Engineer: The target is the antitoxin Xre/MbcA/ParS toxin-binding domain-containing protein from the Pseudomonas syringae group, possibly just one domain of it.

Its sequence is: MFTDARRENTYVAYKARLRTYLHIAPDASGQDIRKLIDSGFPVSTAKSFCDAVKLSPADRDQIIPVETLTAGLELGKPLTPHQSDRLYRFAHITAMAESIFGSDEKAMQWLSKPKKRFSGKSPLSMLTTTEGASQVEGMLIQLAEGFAF

The starting design, a 94-residue minibinder, is: SKKKRRLKRIAREEFEKARKEVEEKDLDEEEEEDEKENMKRDFRREYEEVLEDDDDDDDDDSDDDLYDMYEEILEELEDAFDVLVAEVKRARQQ

Structure prediction before any mutation:
């Protein structure tokens, strides 16, 4: 939902971030992404994502419990579809915020800060549900399109 | 409510003024922060005028409800300003 050259650059940045975090091709369709989720991302991909964005232990645990992460790394098992969906949700929202704010630090600060719109919850804490993630996505789109109420 | 709709309209107007400054001028980081604080200060002043306006005194919104909306909008103005600055800087670098 971006306009002209400003939106084009933001979208390109978003796709590059998503490729970096989840190895999703920039031209992947929604159906392609669903197939990746159903197949399960590698546990190492989840670990690399959490490390790259420096998620707190509490936020990482929302994607995958540490015991499951450790066991999965040792055994080489992929994430479950449920865990993969959660990983995708976090990576998608993080990549959006990073591309829109143009700064990894500003994006993470925004994602971590309690918001009155979310009744005192941070955008990161909203991502534990699909509905919460949709609300965060909507706010990011509103910010990217200018101040719209 | 009349006061809530007025506050939203004022917020849009204040953001548009700030947007023009950022888009029309090549501000450095200190000037950007000054413009953000100016926008927030101007919005607060307008909010205070909305609170004092007797013409809307039959509005059923409490002052606490209006204050909550004011604070929510203020946070969102600040976030929108940061995004605006990032977009402008990115466009100038391209």
């Amino acid at each position: 939902m971006f306009t002209d050259a400003r939106r084009e650059n933001t979208y390109v940045a978003y796709k590059a971030r998503l490729r970096t975090y989840l190895h999703i091709a920039p031209d992947a369709s929604g159906q392609d992404i669903r197939k990746l989720i159903d197949s399960g991302f590698p546990v190492s991909t989840a670990k690399s994502f959490c490390d790259a964005v420096k998620l707190s232990p509490a936020d990482r645990d929302q994607i995958i419990p540490v015991e499951t992460l450790t066991a999965g790394l040792e055994l080489g098992k992929p994430l479950t579809p449920h865990q993969s969906d959660r990983l995708y949700r976090f990576a998608h929202i993080t990549a959006m915020a990073e591309s829109i704010f143009g700064s990894d630090e500003k994006a993470m600060q925004w994602l971590s800060k309690p918001k009155k719109r979310f009744s005192g919850k941070s955008p990161l804490s909203m991502l534990t549900t699909t509905e919460g993630a949709s609300q965060v996505e909507g706010m990011l789109i509103q910010l990217a399109e200018g101040f719209a109420f | 409510s009349k006061k809530k709709r007025r506050l939203k309209r004022i917020a849009r107007e204040e953001f548009e003024k700030a947007r023009k400054e950022v888009e029309e001028k090549d501000l450095d980081e200190e000037e950007e922060e000054d413009e953000k604080e100016n926008m927030k200060r101007d919005f607060r002043r307008e909010y205070e005028e909305v609170l004092e306006d007797d013409d809307d005194d039959d509005d059923d919104d409490s002052d606490d409800d209006l204050y909550d909306m004011y604070e929510e909008i203020l946070e969102e103005l600040e976030d929108a300003f940061d995004v605006l600055v990032a977009e402008v800087k990115r466009a100038r670098q391209q």

Where does it sit?

Analyst: Binder helices 1 and 3 lie against a hydrophobic surface that includes the target's I100, F101, W110, L143 and the tail residues F147 and F149. The target's basic K113, K115, K116 and R117 line one side, and its R6, N9 and T10 another. Every structure and outcome here is computed, and none is measured.

Engineer: Take E75Y. The binder's E75, in helix 3, only grazes the target's P114, K115 and K116. Does the edit raise, lower or preserve binding?

Analyst: It is predicted to preserve it, so the parent sequence stays. Y75 rests against the target's K113, while the binder's F15 and E76 lose touch with target G146 and M139. The gains and losses may simply cancel.

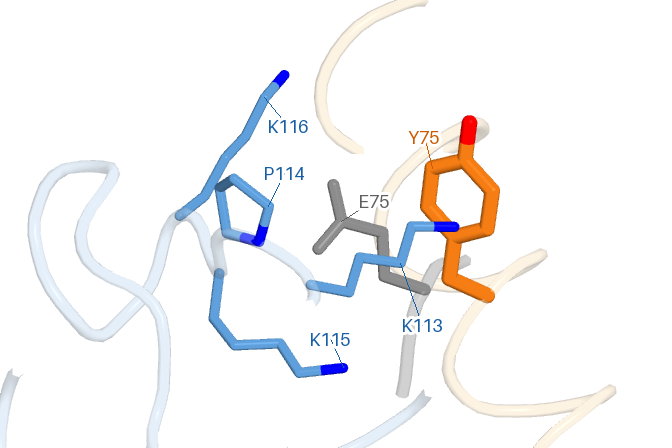
E75Y beside target K113, P114, K115 and K116, with the old side chain gray, the new one orange and target residues blue. Only one of the repeated predictions is pictured each time, with dashes for its possible hydrogen bonds; only those that persist from model to model count as bonds in the text.

Engineer: Next is R12I/D79I/V83F/R90L. In helix 1, R12 hydrogen-bonds to the target's F149 backbone. In helix 3, D79 bonds to target W110 and K115 and touches L143, V83 nestles against I100, F101 and L143, and R90 bonds to T10 and the S99 backbone. How does this candidate stack up against the parent sequence?

Analyst: Far behind it in the prediction, with no reliable placement on the target. Hydrophobic side chains cannot make those polar bonds, and phenylalanine may be too large for the valine's space. No single edit can be blamed.

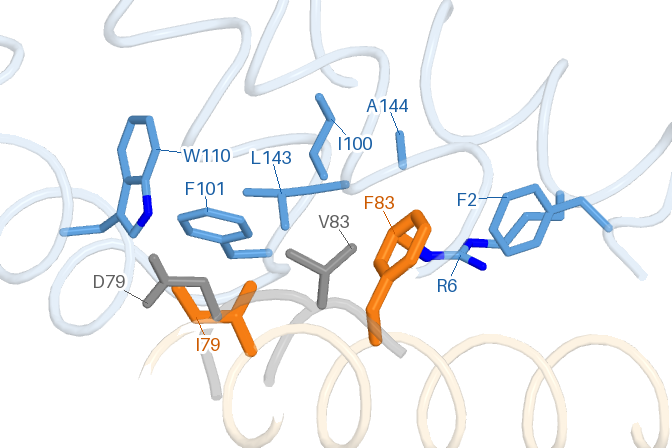
V83F and D79I near target I100, F101, W110 and L143.

Engineer: V83N alone changes that valine against the target's I100, F101 and L143. Does it give better affinity?

Analyst: No, far poorer predicted affinity, and the binder finds no convincing position. Asparagine is similar in size but polar. Burying its amide among hydrophobic side chains probably costs it bonds to water with nothing in return.

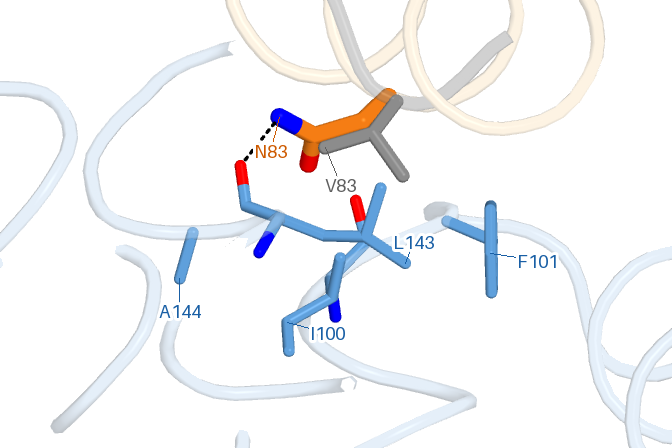
V83N with target I100, F101, L143 and A144.

Engineer: The binder's A11, in helix 1, touches the target's F147. Would A11M make the binder better?

Analyst: Probably not; the prediction looks unchanged. M11 only brushes target F149. Binder R12 and E76 lose their contacts with F149, and L77 loses F147, so the longer side chain seems to rearrange the fit around the tail without improving it.

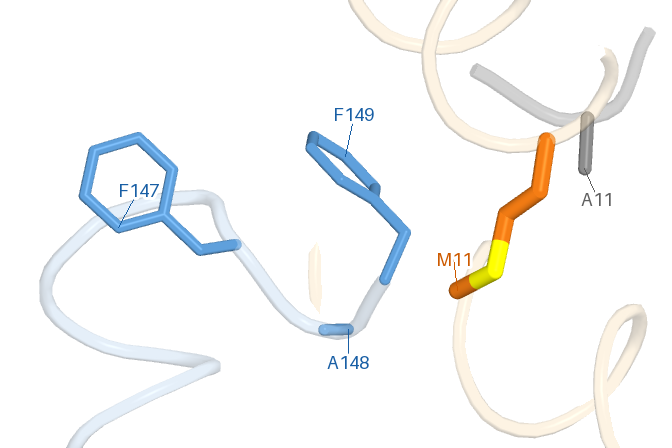
A11M beside target F147, A148 and F149.

Engineer: The binder's L77 leans on the same F147 from helix 3. What does L77K do to binding?

Analyst: It lowers predicted binding sharply, leaving no trustworthy model of the complex. A charged lysine is probably a poor partner for that aromatic ring, and it may also disturb how the binder's own helices fit together.

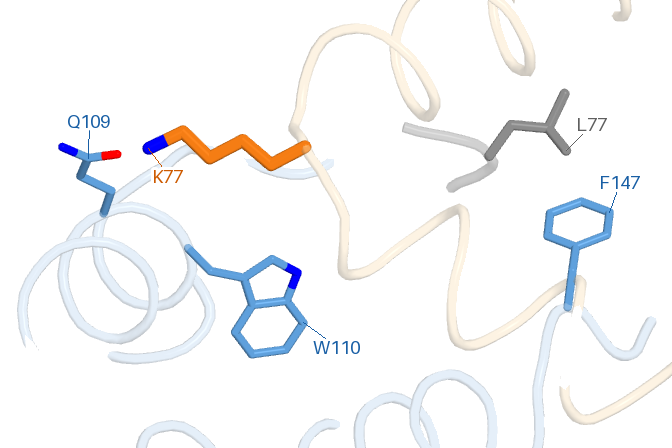
L77K overlaid on the parent sequence's pose, with target Q109, W110 and F147.

Engineer: D79E lengthens the acid that hydrogen-bonds to the target's W110, pairs with K115 and touches L143. How does it compare?

Analyst: Roughly level in the prediction, so D79 stays. E79 keeps both the W110 hydrogen bond and the K115 salt bridge, and touches target F101 instead of L143. Either acid can apparently reach those polar partners.

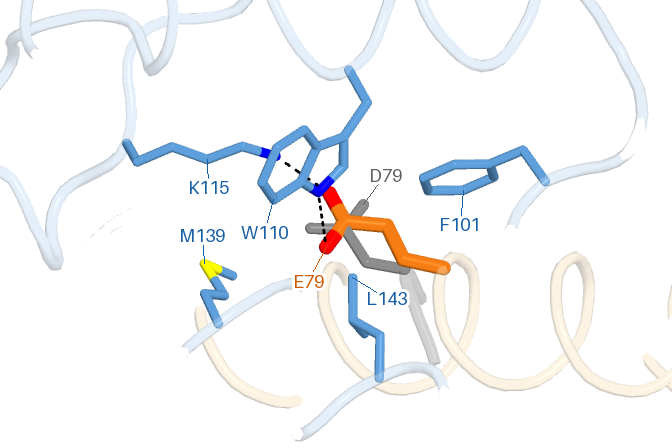
D79E among target F101, W110, K115, M139 and L143.

Engineer: Consider A11E/R12V/E75D/V83I. On the target, A11 touches F147, R12 bonds to the F149 backbone, E75 skims the K115 loop, and V83 meets I100, F101 and L143. Is affinity better?

Analyst: No, predicted affinity is about equal, and none of these is kept. E11 still touches F147, V12 has no lasting contact, and D75 forms a salt bridge with target K113. The binder's E23 and E71 lose their salt bridges to target R6 and K116. I83 keeps the valine's partners, which suggests that a slightly larger branched hydrophobic residue fits.

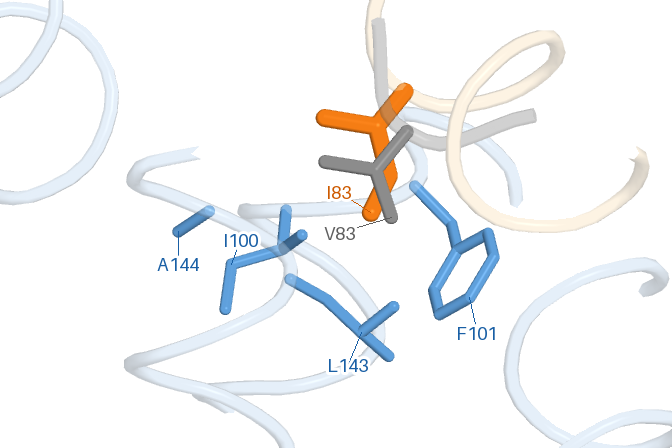
V83I against target I100, F101, L143 and A144.

Engineer: Now F15Y/E72Q/D82K/A86K. F15 lies against the target's G146 and F147, E72 against K116 and D82 against F101, while A86 just reaches I100, F101 and G102. Would this make the binder better?

Analyst: Probably not; the prediction looks much worse, with no dependable docked position. The edits remove two acids and add two lysines facing a target surface that carries K106 and K116, so repulsion is plausible. The tyrosine's hydroxyl could also be unwelcome, and these effects cannot be separated.

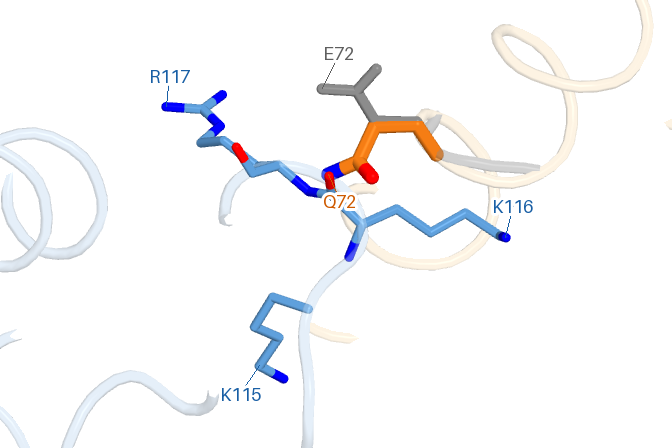
E72Q overlaid on the parent sequence's pose, with target K115, K116 and R117.

Engineer: The binder's E87, in helix 3, makes only glancing contact with the target's R6 and A144. Does E87Q raise, lower or preserve binding?

Analyst: It raises predicted binding, and this candidate becomes the parent sequence. Q87 settles against target F2 and R6 and hydrogen-bonds to the A144 backbone. An amide can donate a hydrogen bond to a backbone carbonyl, which a charged glutamate cannot, and it is easier to bury. That likely explains the gain, even with an arginine nearby.

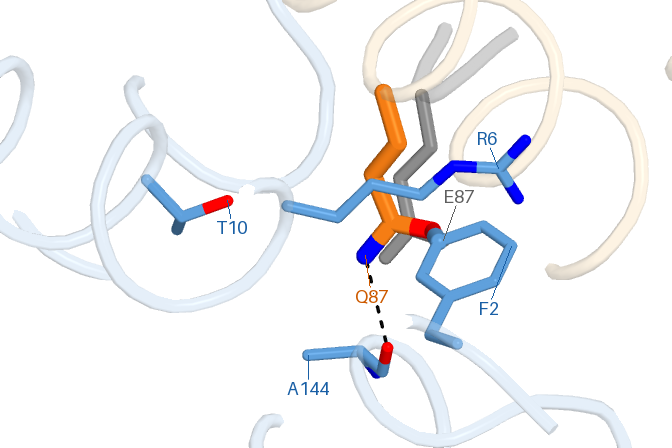
E87Q with target F2, R6, T10 and A144.

Engineer: The binder's E76 forms a salt bridge with the target's R117 and touches M139 and F149. How does E76D stack up?

Analyst: Ahead in the prediction, so it joins E87Q in the parent sequence. D76 keeps R117 and F149 but leaves M139. The binder's E75 also shifts from a salt bridge with target K113 to a hydrogen bond with the K116 backbone. The shorter acid may hold the same charge pair with less flexibility, letting the helix seat better.

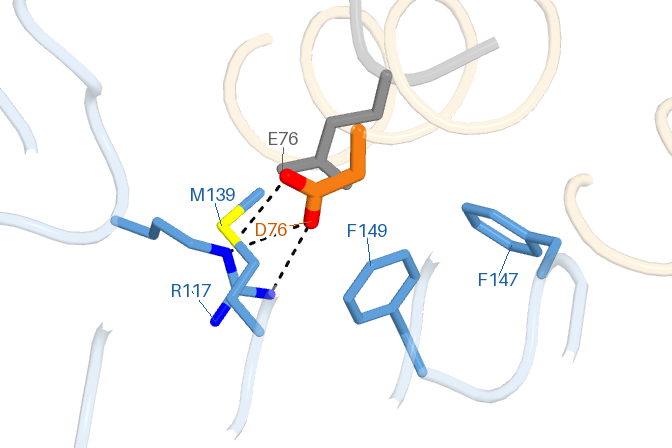
E76D among target R117, M139, F147 and F149.

Engineer: Next comes R12H/E75Q/A86H/R90Q. On the target, R12 now touches F147 and bonds to the F149 backbone, E75 bonds to the K116 backbone, and A86 touches F101. R90 lies against N9 and bonds to T10 and the S99 backbone. Does this give better affinity?

Analyst: Yes, better predicted affinity, and all four edits enter the parent sequence. H12 hydrogen-bonds to the backbone of both F147 and F149 and rests against F147 and A148. Q75 bonds to K113, and H86 covers F101 and G102. Q90 keeps only the N9 contact. Elsewhere, the binder's E72 gains a bond to the target's R117 backbone. A closer grip on the tail may help, as may shedding positive charge, but no edit earns the credit alone.

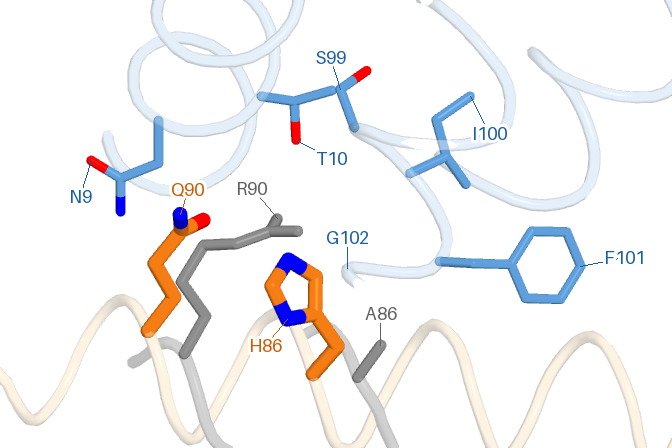
R90Q and A86H near target N9, T10, S99, I100, F101 and G102.

Engineer: The binder's E31, in helix 2, has no lasting contact with the target. Would E31G make the binder better?

Analyst: Probably not; it looks unchanged in the prediction, and E31 stays. G31 is also clear of the target. Glycine tends to loosen helices, but no cost is apparent here.

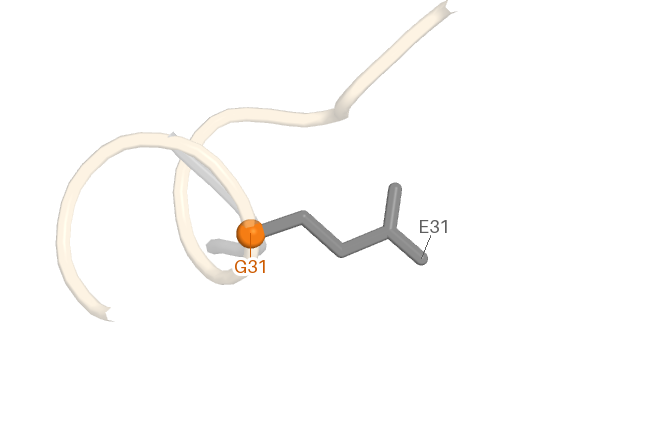
E31G, with no target residue close enough to draw.

Engineer: The binder's E72 now holds the target's R117 through a salt bridge and a backbone hydrogen bond. What does E72M do to binding?

Analyst: It preserves predicted binding and is not adopted. M72 lies along target K116 and R117, whose long hydrocarbon stems may make up for the lost polar bonds. The binder's A11 and H12 lose target F147, while A11 and F15 pick up F149.

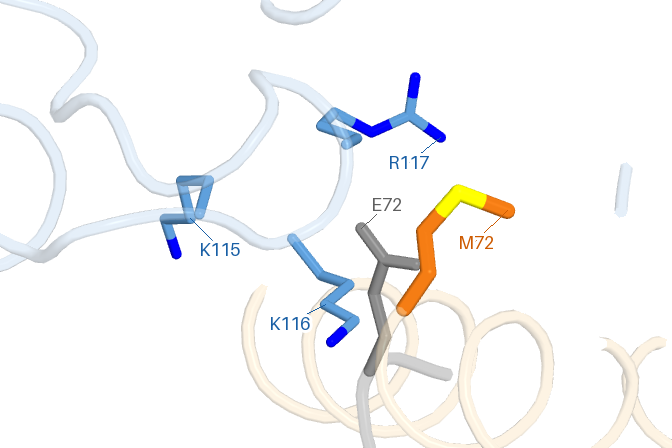
E72M beside target K115, K116 and R117.

Engineer: L51M changes another helix 2 residue with no steady partner on the target. Where does it stand against the parent sequence?

Analyst: Roughly level in the prediction, so L51 remains. M51 makes no contact either, and one hydrophobic residue probably stands in for the other. The binder's Q87 loses touch with target F2, for no evident reason.

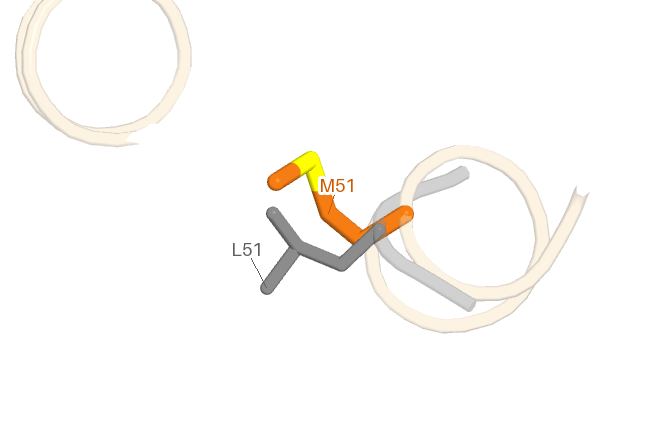
L51M, with no target residue near enough to show.

Engineer: The binder's D76 pairs with the target's R117 and touches F147 and F149. Does D76L give better affinity?

Analyst: No, poorer predicted affinity, so D76 stays. L76 touches target M139 and F147, but the salt bridge is gone. So are the backbone bonds from binder H12 to the tail and from E72 to R117. Despite its hydrophobic neighbours, this position seems to favor an acid, perhaps because it steadies R117.

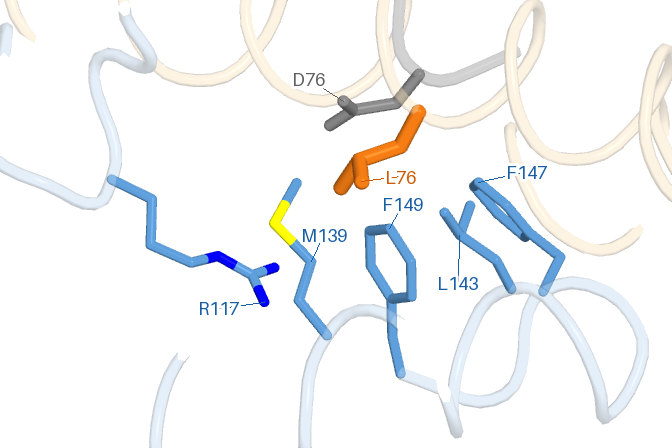
D76L among target R117, M139, L143, F147 and F149.

Engineer: E48R reverses a charge in binder helix 2, where E48 has no regular target contact. Would it make the binder better?

Analyst: Probably not; the prediction looks the same, and the parent sequence stands. R48 does not engage the target either, so its charge is presumably too remote to matter.

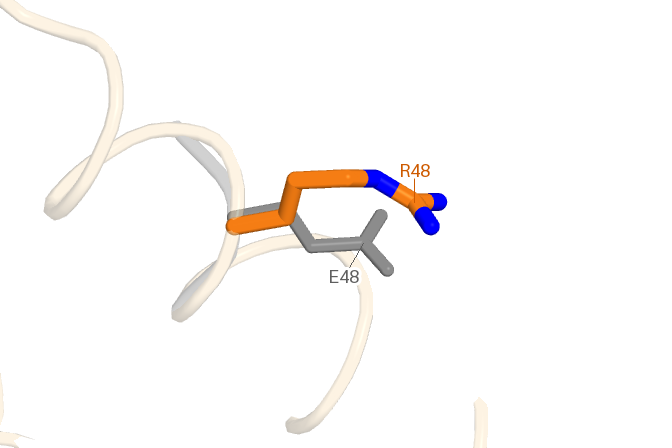
E48R, with no target residue within drawing range.

Engineer: Take E23Q/E72Q/V83I/Q87W. E23, in helix 1, forms a salt bridge with the target's R6, and E72 holds R117. V83 meets I100, F101 and L143, while Q87 touches F2 and R6 and bonds to the A144 backbone. Is binding raised, lowered or preserved?

Analyst: Predicted binding is greatly lowered, and the candidate is dropped. Q23 lets go of R6, and Q72 keeps the R117 backbone bond but loses the salt bridge. I83 retains its partners, while W87 keeps only R6. The binder's H12 and Q94 also lose their bonds to target F149 and N9. Since I83 and an uncharged residue at 72 appear in earlier level candidates, Q87W and E23Q are the likelier causes, though neither is isolated.

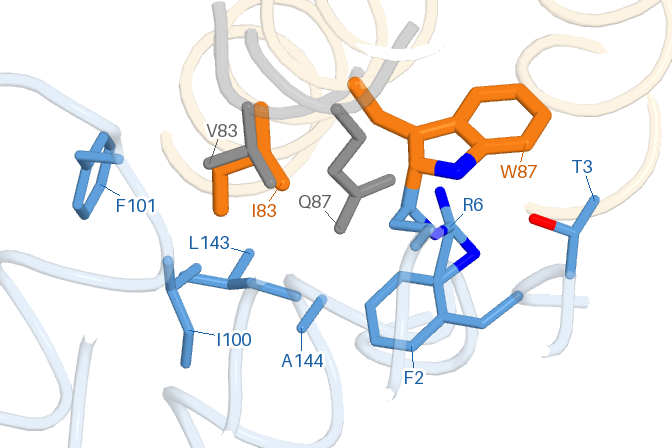
V83I and Q87W near target F2, R6, I100, F101, L143 and A144.

Engineer: Which design is best overall?

Analyst: The one carrying R12H/E75Q/E76D/A86H/E87Q/R90Q. It is predicted to bind far better than the start, with a confidently modelled interface.

Its sequence is: SKKKRRLKRIAHEEFEKARKEVEEKDLDEEEEEDEKENMKRDFRREYEEVLEDDDDDDDDDSDDDLYDMYEEILQDLEDAFDVLVHQVKQARQQ

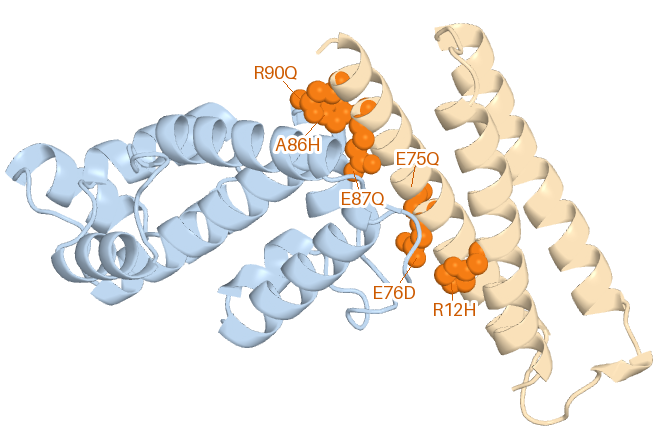
The whole final complex, with the target pale blue, the binder pale orange and side chains that differ from the start as orange spheres.

Engineer: So what does this target want from a binder?

Analyst: The predictions favor a hydrophobic centre with well-matched polar groups around it. Binder position 83 suits valine, or perhaps isoleucine, against target I100, F101 and L143. Binder L77 joins A11, F15 and A80 around target F147.

Around that centre, they favor a short acid at binder 76 for target R117, either acid at 79 for W110 and K115, and glutamine at 87 for the A144 backbone. Binder H12, Q75, H86 and Q90 are supported only as a set. Position 72 is more forgiving, and the helix 2 edits make little difference.

They argue against asparagine at 83, lysine at 77 and leucine at 76. Less certainly, because those edits come in groups, they discourage bulky aromatics at 83 or 87, lysines at 82 and 86, and losing the acid at 23 that pairs with target R6.